# Designing a minibinder against enamine/imine deaminase

The starting design is a 70-residue minibinder whose strands lie across helices and neighboring loops of its target, enamine/imine deaminase.

Target sequence: MKTIINTVNAPAAIGPYSQANLANGVLYISGQIPVDPATGKLVEGIEKETHQVMKNLEAILTEAGMTFKNVVKASIFLKSMDDFAVMNDIYASYLDAESFPARETVQVSCLPKNVDIEISMIAHQD

Starting binder: GRRLKVEVTIRKYRSSDGKLKAFVDVRVTIDDKLVANPLEVVPLDVEGKKVRIVVEVDENGNVRIRFEVR

Backbone model:
């Protein structure tokens, strides 16, 4: 049995997906792109984009009663590996260095809405 | 009488080139409805000078974020 997680503080799900699903204490978060949930507009530039993506993830975690400390896996998709260092600095700034999740980072040909970054996460309830 | 709420969050981080920056997040609600949530990245590593971050919000929830080096 799963619980659908939904918050107005993250971009609305406007397709055949949920913002996240909670099942057996595990939260599966849909990949977040840098959409500002207040305006529905894209944020541009890798610095602002990465911050927006992390904010969107945090809002979904919070709705599920969790924080980034609960995250066990992060998947990071970049349009260009030239952005890795900037992305990594910002990503790390939201996390506890003693509790980093497992992670992959890969370069892709294209992302939804032609954004530069998308991140999905899996979190586990305490 | 409408209830205007403004929340400002500042998160510092250090880029890989050693420069210190601030992420400024402004969240504006009017009668518990989110009307604006702009963000900015501001340099903090301006040698020997102070950086003043200015957030201006009008009665309709329009927001401007800027910085001044002093």
């Amino acid at each position: 049995m799963k619980t659908i997680i939904n918050t107005v503080n993250a971009p609305a799900a406007i397709g055949p997906y949920s913002q996240a699903n909670l099942a057996n204490g595990v939260l599966y978060i849909s990949g977040q792109i840098p959409v500002d949930p207040a305006t529905g507009k894209l944020v541009e530039g890798i610095e602002k984009e990465t911050h927006q993506v992390m904010k969107n993830l945090e809002a979904i975690l919070t709705e599920a009663g969790m924080t980034f400390k609960n995250v066990v896996k992060a998947s990071i998709f970049l349009k260009s590996m030239d952005d890795f260092a900037v992305m990594n600095d910002i990503y790390a700034s939201y996390l506890d260095a003693e509790s980093f999740p497992a992670r992959e980072t890969v370069q892709v040909s294209c992302l939804p809405k032609n954004v530069d970054i998308e991140i999905s996460m899996i979190a586990h309830q305490d | 009488g409408r209830r205007l709420k403004v929340e400002v969050t500042i998160r510092k981080y250090r880029s890989s080139d050693g420069k210190l920056k601030a992420f400024v997040d402004v969240r504006v609600t009017i009668d518990d409805k989110l009307v604006a949530n702009p963000l900015e990245v501001v340099p903090l590593d301006v040698e020997g000078k102070k950086v003043r971050i200015v957030v201006e919000v009008d009665e309709n929830g329009n927001v401007r974020i800027r910085f001044e080096v002093r």

On the binder's first strand, R11 rests on target Y94, and Y13 lies against target H51, I90 and S93 while hydrogen bonding to target E47. Binder S16, in a loop, hydrogen bonds to target D89. The second strand carries K21, F23, D25 and R27, which meet target E47, H51, K55 and N9. Further along the binder, L34 touches target A38, N37 hydrogen bonds to target K55, and L39, E40 and V41 cover target E47, K48 and Q52.

All structures and all judgments of binding here are computed, not measured. Each variant mutates the baseline, the best design so far, and replaces it only if predicted to be better. Residues belong to the binder unless marked as the target's.

## Variant 1

Does K21N improve binding to the target?

Prediction: No, it makes binding worse. K21, on the second strand, forms a salt bridge with target E47. Asparagine is shorter and uncharged, so losing that pairing is the likely cost, though the variant cannot be placed reliably enough to check.

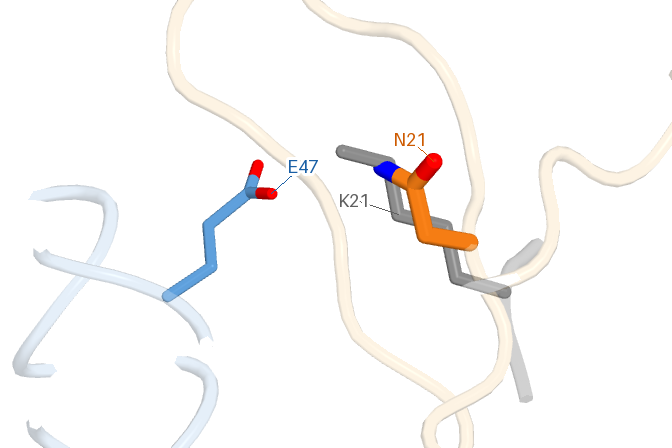
K21N beside target E47, with the old side chain gray, the new one orange and target residues blue. These views use one predicted model apiece and draw its polar contacts as dashes; a bond that most other predictions lack is treated as absent in the text.

## Variant 2

Does R11E bring about stronger binding than the baseline's?

Prediction: No, binding weakens sharply. R11 lies against target Y94, and no dependable arrangement emerges for its replacement. Glutamate reverses the charge near target E58 and may be repelled.

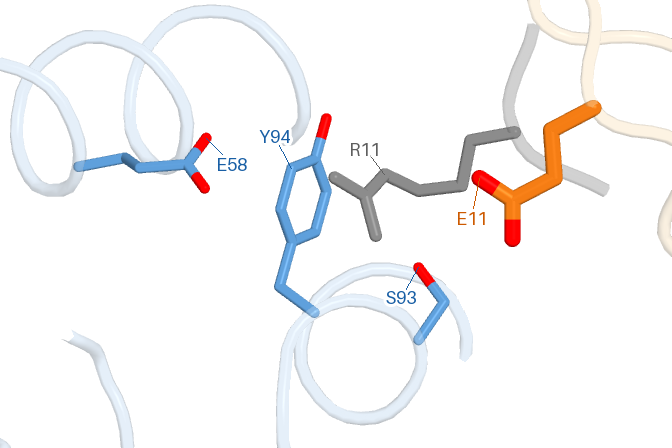
R11E with target E58, S93 and Y94.

## Variant 3

Would Y13H make the binder better?

Prediction: Probably not; it looks worse. Y13 links target E47 to the patch formed by target H51, I90 and S93. The variant's position is uncertain, but histidine's smaller ring probably cannot both fill that patch and reach the glutamate.

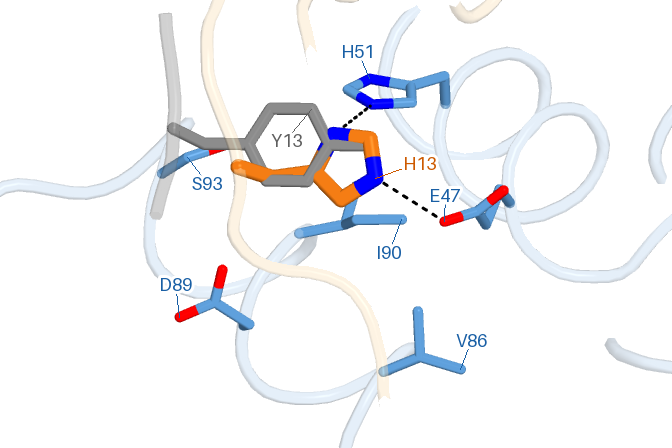
Y13H among target E47, H51, I90 and S93.

## Variant 4

Does D25E make this a better binder?

Prediction: No, a worse one. D25, on the second strand, nestles against target K55 in a salt bridge. Glutamate keeps the charge, so its extra length may be the problem, although the modelled complex is too uncertain to tell.

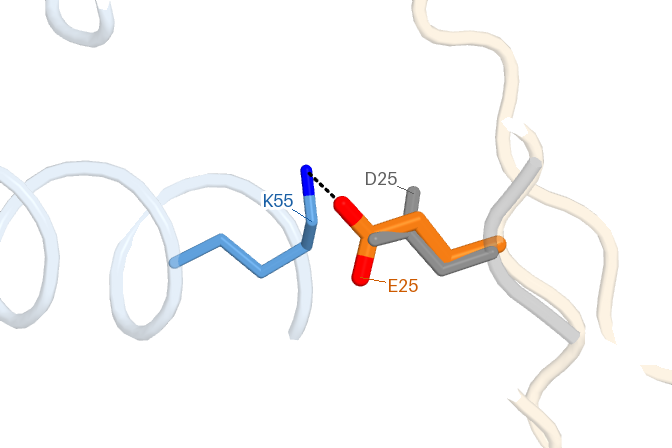
D25E next to target K55.

## Variant 5

Does F23S+D25S improve binding to the target?

Prediction: Yes, and this becomes the baseline. F23 touches target H51 and K55, whereas S23 touches only the histidine. S25 stays against target K55, replacing the salt bridge with a hydrogen bond. Meanwhile L39 leaves target Q52 for target H51 and K55. The smaller side chains may let the strands settle closer, but neither mutation can be credited alone.

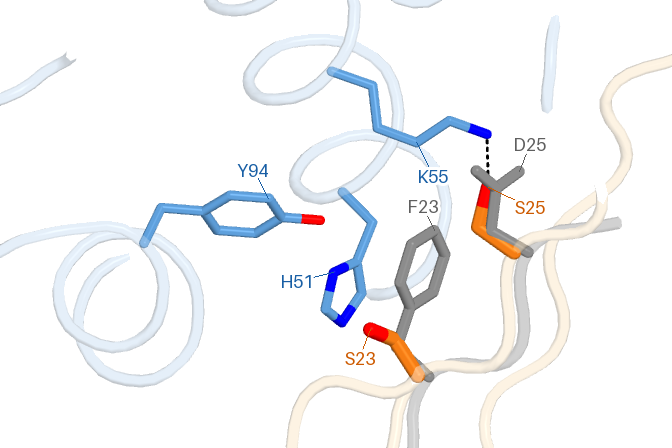
F23S+D25S with target H51, K55 and Y94.

## Variant 6

Does V41N give stronger binding than the baseline's?

Prediction: No, binding weakens greatly. V41, on the fourth strand, sits against target E47. Valine is nonpolar and favors strands, while asparagine offers neither quality. Either loss could matter, as the variant has no trustworthy placement.

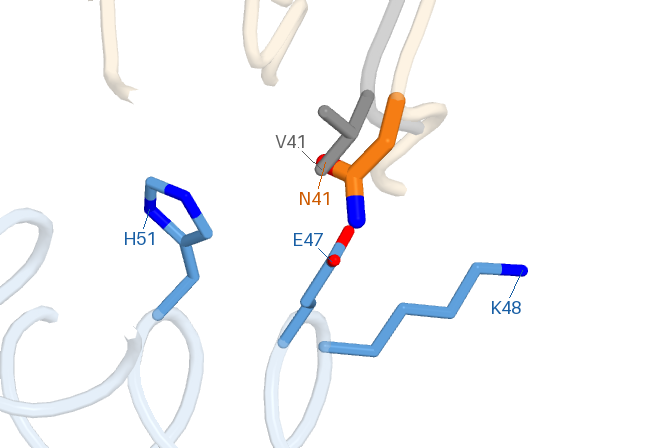
V41N near target E47, K48 and H51.

## Variant 7

Would R11H make the binder better?

Prediction: Probably, yes, and it is carried forward. In the current baseline, R11 touches target Y94 and forms a salt bridge with target E58. H11 gives up the bridge, keeps the tyrosine contact and settles against target S93, hydrogen bonding to its side chain and backbone. A compact polar ring seems to suit this spot. Elsewhere, N37 gains contact with target P37, and V41 with target K48.

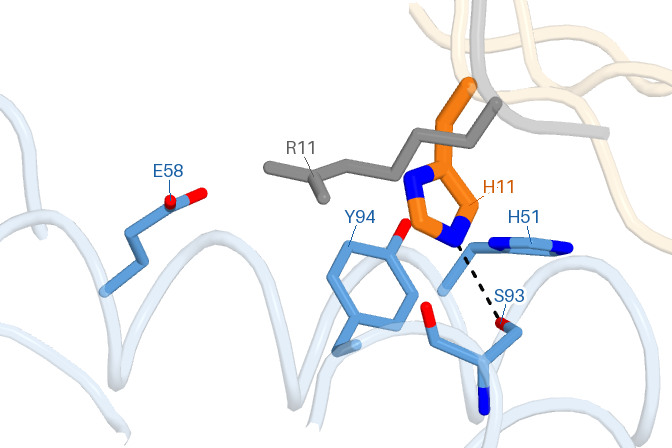
R11H with target H51, E58, S93 and Y94.

## Variant 8

Does N37Y make this a better binder?

Prediction: Yes, it does, and it joins the baseline. N37, in a loop, now rests only on target P37. Tyrosine keeps that contact and extends to target N9 and K55. Its broad ring plausibly covers more surface, outweighing a contact lost between L34 and target P37.

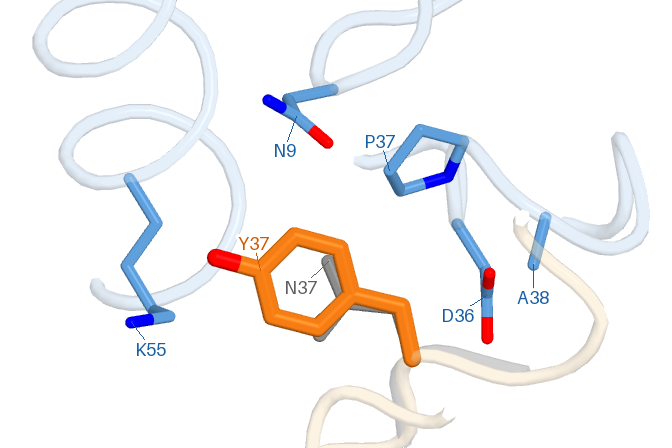
N37Y among target N9, P37 and K55.

## Variant 9

Does S23A improve binding to the target?

Prediction: No, it makes binding much worse. S23 lies against target H51, and alanine removes only its hydroxyl. That suggests polarity matters here, but the baseline shows no hydrogen bond from this serine to the target and the variant's placement is unreliable, so the contacts leave the drop unexplained.

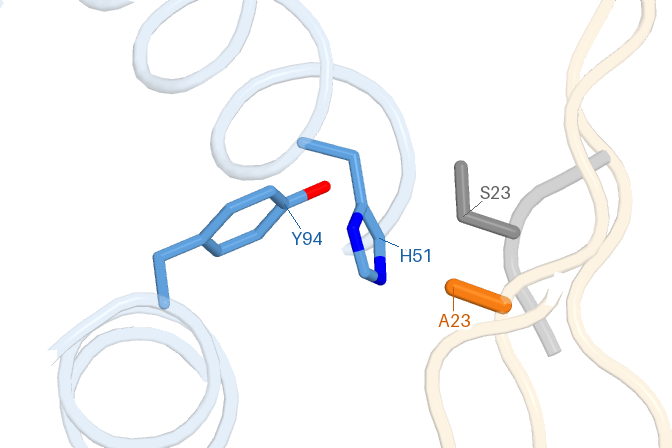
S23A overlaid on the baseline's pose, with target H51 and Y94.

## Variant 10

Does L39F+E40S bring about stronger binding than the baseline's?

Prediction: No, binding weakens sharply. On the fourth strand, F39 keeps leucine's contacts with target K48, H51 and K55 and adds target V43 and Q52. S40, however, loses the salt bridge to target K48. Y37 also slips from target N9, and V41 from target K48. Lost charge pairing, added bulk or both could be responsible.

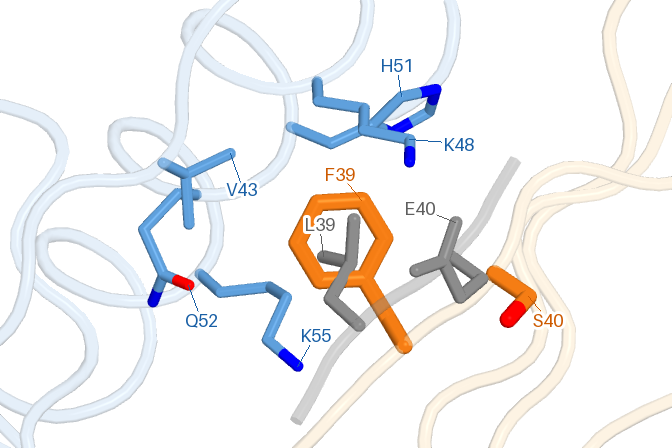
L39F+E40S with target V43, K48, H51, Q52 and K55.

## Variant 11

Would R27P+L39H make the binder better?

Prediction: Probably not; it looks far worse. R27 hydrogen bonds to target N9, and L39 fits among target K48, H51 and K55. Proline removes the donor and may distort the second strand, while histidine makes a nonpolar contact polar. Without a credible model of the complex, the effects cannot be separated.

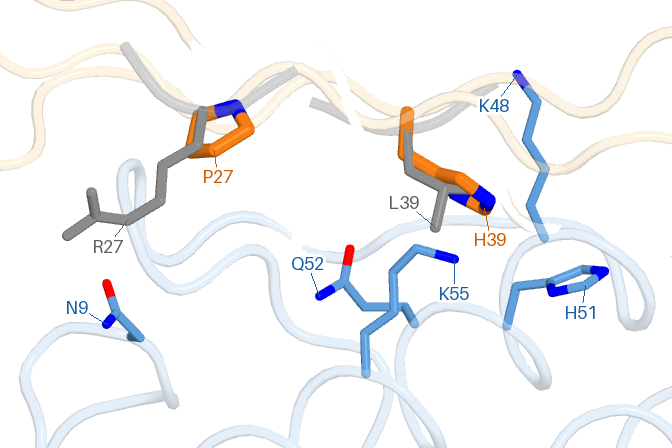
R27P+L39H with target N9, K48, H51, Q52 and K55.

## Variant 12

Does D17E+S25W make this a better binder?

Prediction: No, a worse one. Loop position 17 makes no lasting target contact with either residue. W25 leans on target H51 and K55 but loses serine's hydrogen bond to the lysine. Although S23 gains a hydrogen bond to target H51, Y37, L39 and V41 lose contact with target N9, K55 and K48, respectively, which suggests crowding.

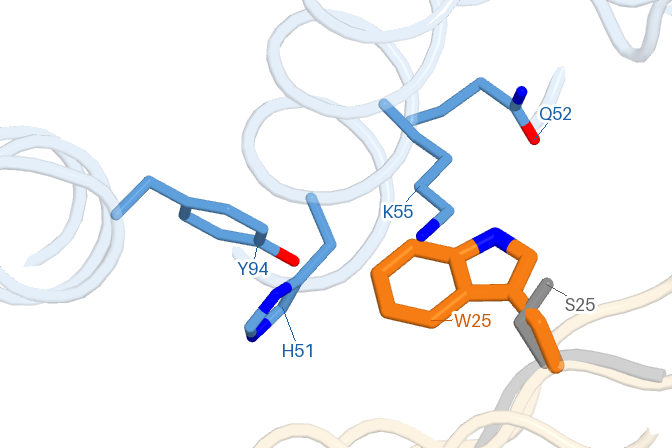
S25W with target H51, Q52, K55 and Y94.

## Variant 13

Does D17E alone improve binding to the target?

Prediction: No, it's roughly neutral, so the baseline stays. Neither acid engages the target steadily, and R27 merely adds some contact with target N9. This points to S25W as the cause of the previous decline.

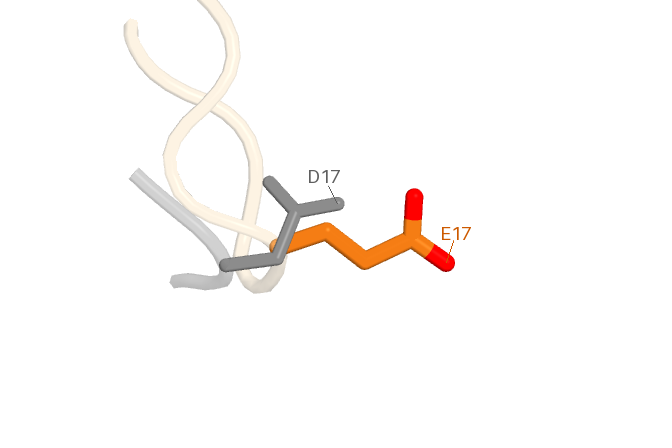
D17E, with no target residue close enough to draw.

## Variant 14

Does V35F+P38K give stronger binding than the baseline's?

Prediction: No, binding weakens. V35, on the third strand, and P38, in a loop, only graze target A38 and D36, and neither replacement holds a contact. R27, L34 and Y37 gain contacts with the target's loops, but S25 leaves target K55 and S16 loses its backbone hydrogen bond with target D89. The mutations may act indirectly, by shifting the binder.

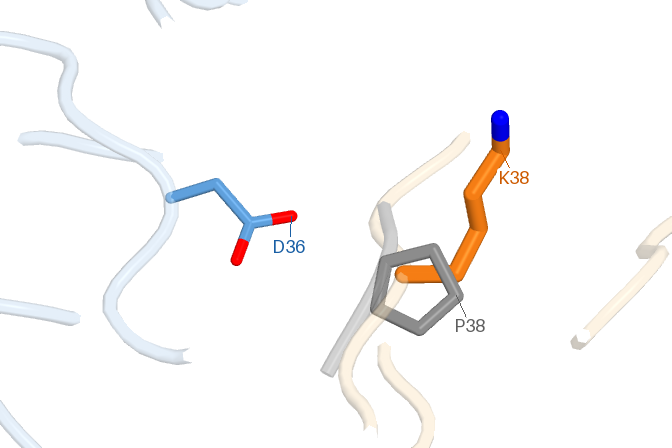
P38K near target D36.

## Variant 15

Would L34A+E40D make the binder better?

Prediction: Probably not; it looks far worse. L34, on the third strand, touches target A38, and E40 pairs with target K48. Both replacements are shorter and may fall short of their partners. The variant's placement is doubtful, and neither mutation is tested alone.

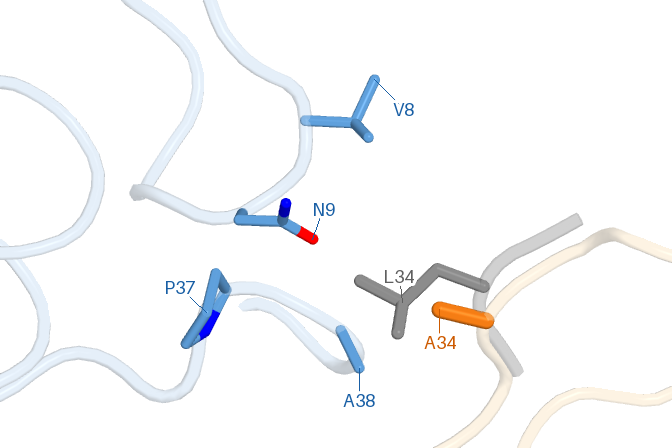
L34A with target V8, N9, P37 and A38.

## Variant 16

Does S23N make this a better binder?

Prediction: No, it's about the same, and serine stays. Asparagine likewise rests on target H51, while L39 gains target Q52 and V41 loses target K48. Set beside S23A, this suggests that a small polar side chain suits the position.

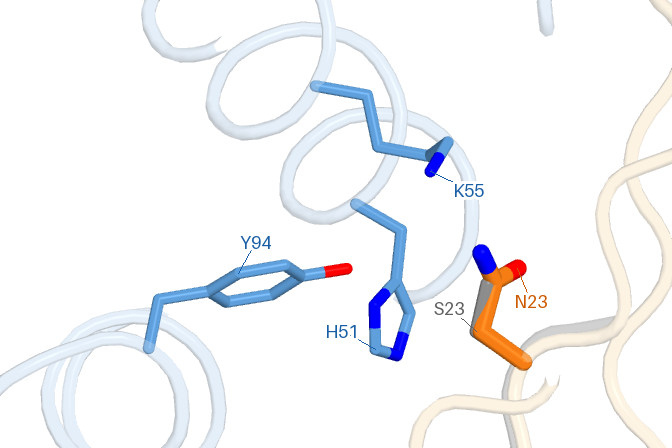
S23N with target H51, K55 and Y94.

## Variant 17

Does L34I+Y37N improve binding to the target?

Prediction: No, it makes binding worse. I34 preserves the contact with target A38. N37 only brushes target D36, P37 and A38, giving up tyrosine's hold on target N9, P37 and K55. Since this undoes the gain of variant 8, the missing ring is the likelier cause.

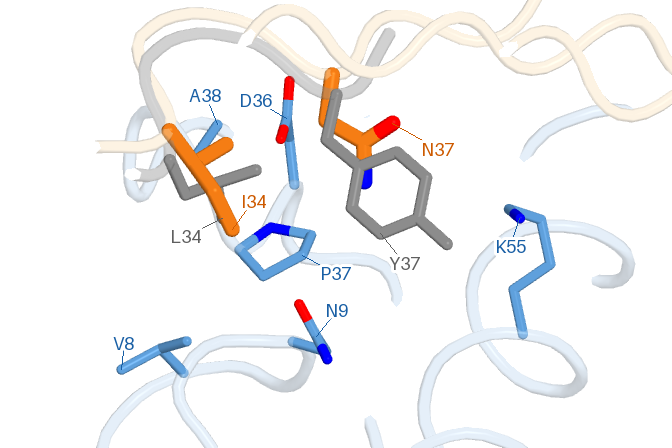
L34I+Y37N with target N9, P37, A38 and K55.

## Variant 18

Does S15K+V41R bring about stronger binding than the baseline's?

Prediction: No, binding weakens greatly. S15, on the first strand, skims target D89, and V41 sits against target E47 and K48. Long, positive side chains could pair with those acids, yet no convincing complex results. Arginine may crowd or repel target K48, though S15K could also contribute.

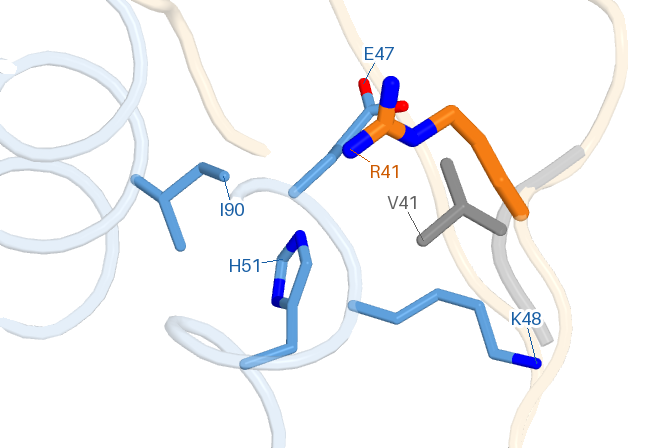
V41R overlaid on the baseline's pose, with target E47, K48, H51 and I90.

## Variant 19

Would S23Y+S25Q make the binder better?

Prediction: Probably not; it looks far worse. S23 touches target H51, and S25 hydrogen bonds to target K55. Both replacements remain polar but are much larger, so they may hold the strand away from the target's helix. The variant cannot be placed well enough to confirm this.

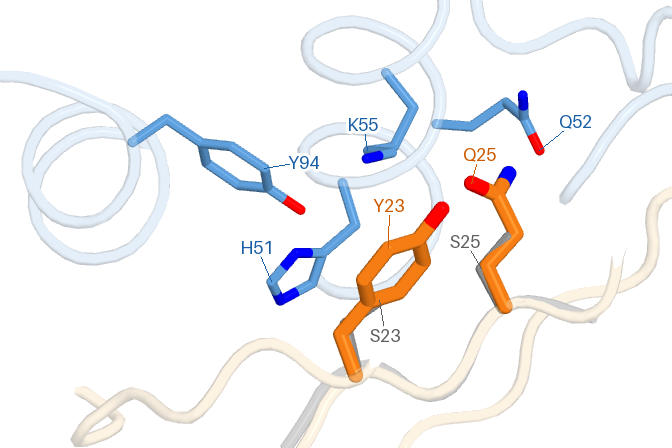
S23Y+S25Q with target H51, Q52, K55 and Y94.

## The best design and what the target favors

The best design is R11H+F23S+D25S+N37Y. It is predicted to bind far better than the start, with a confidently modelled interface.

Final binder: GRRLKVEVTIHKYRSSDGKLKASVSVRVTIDDKLVAYPLEVVPLDVEGKKVRIVVEVDENGNVRIRFEVR

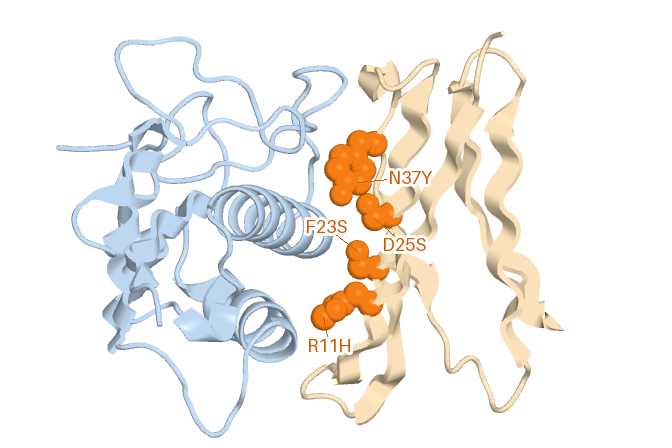
The final complex, with the target pale blue, the binder pale orange and the changed side chains as orange spheres.

The predictions favor small polar residues at binder positions 23 and 25, facing target H51 and K55: serine or asparagine at 23, and serine at 25. Around them, they favor rings: histidine at 11 against target S93 and Y94, tyrosine at 13 spanning target E47, H51 and I90, and tyrosine at 37 across target N9, P37 and K55.

They also favor keeping K21 paired with target E47, and the nonpolar V41 against target E47 and K48. The cases for E40 pairing with target K48, R27 bonding to target N9, and L34 and L39 supplying nonpolar contact are less certain, because these change only alongside other mutations. S16 holds target D89 but is never varied.

The predictions argue against an acid at 11, alanine at 23, bulk at 23 and 25, smaller side chains at 13 and 37, and polar replacements at 41. A larger residue that touches more of the target can still give weaker predicted binding when its neighbors lose their hold.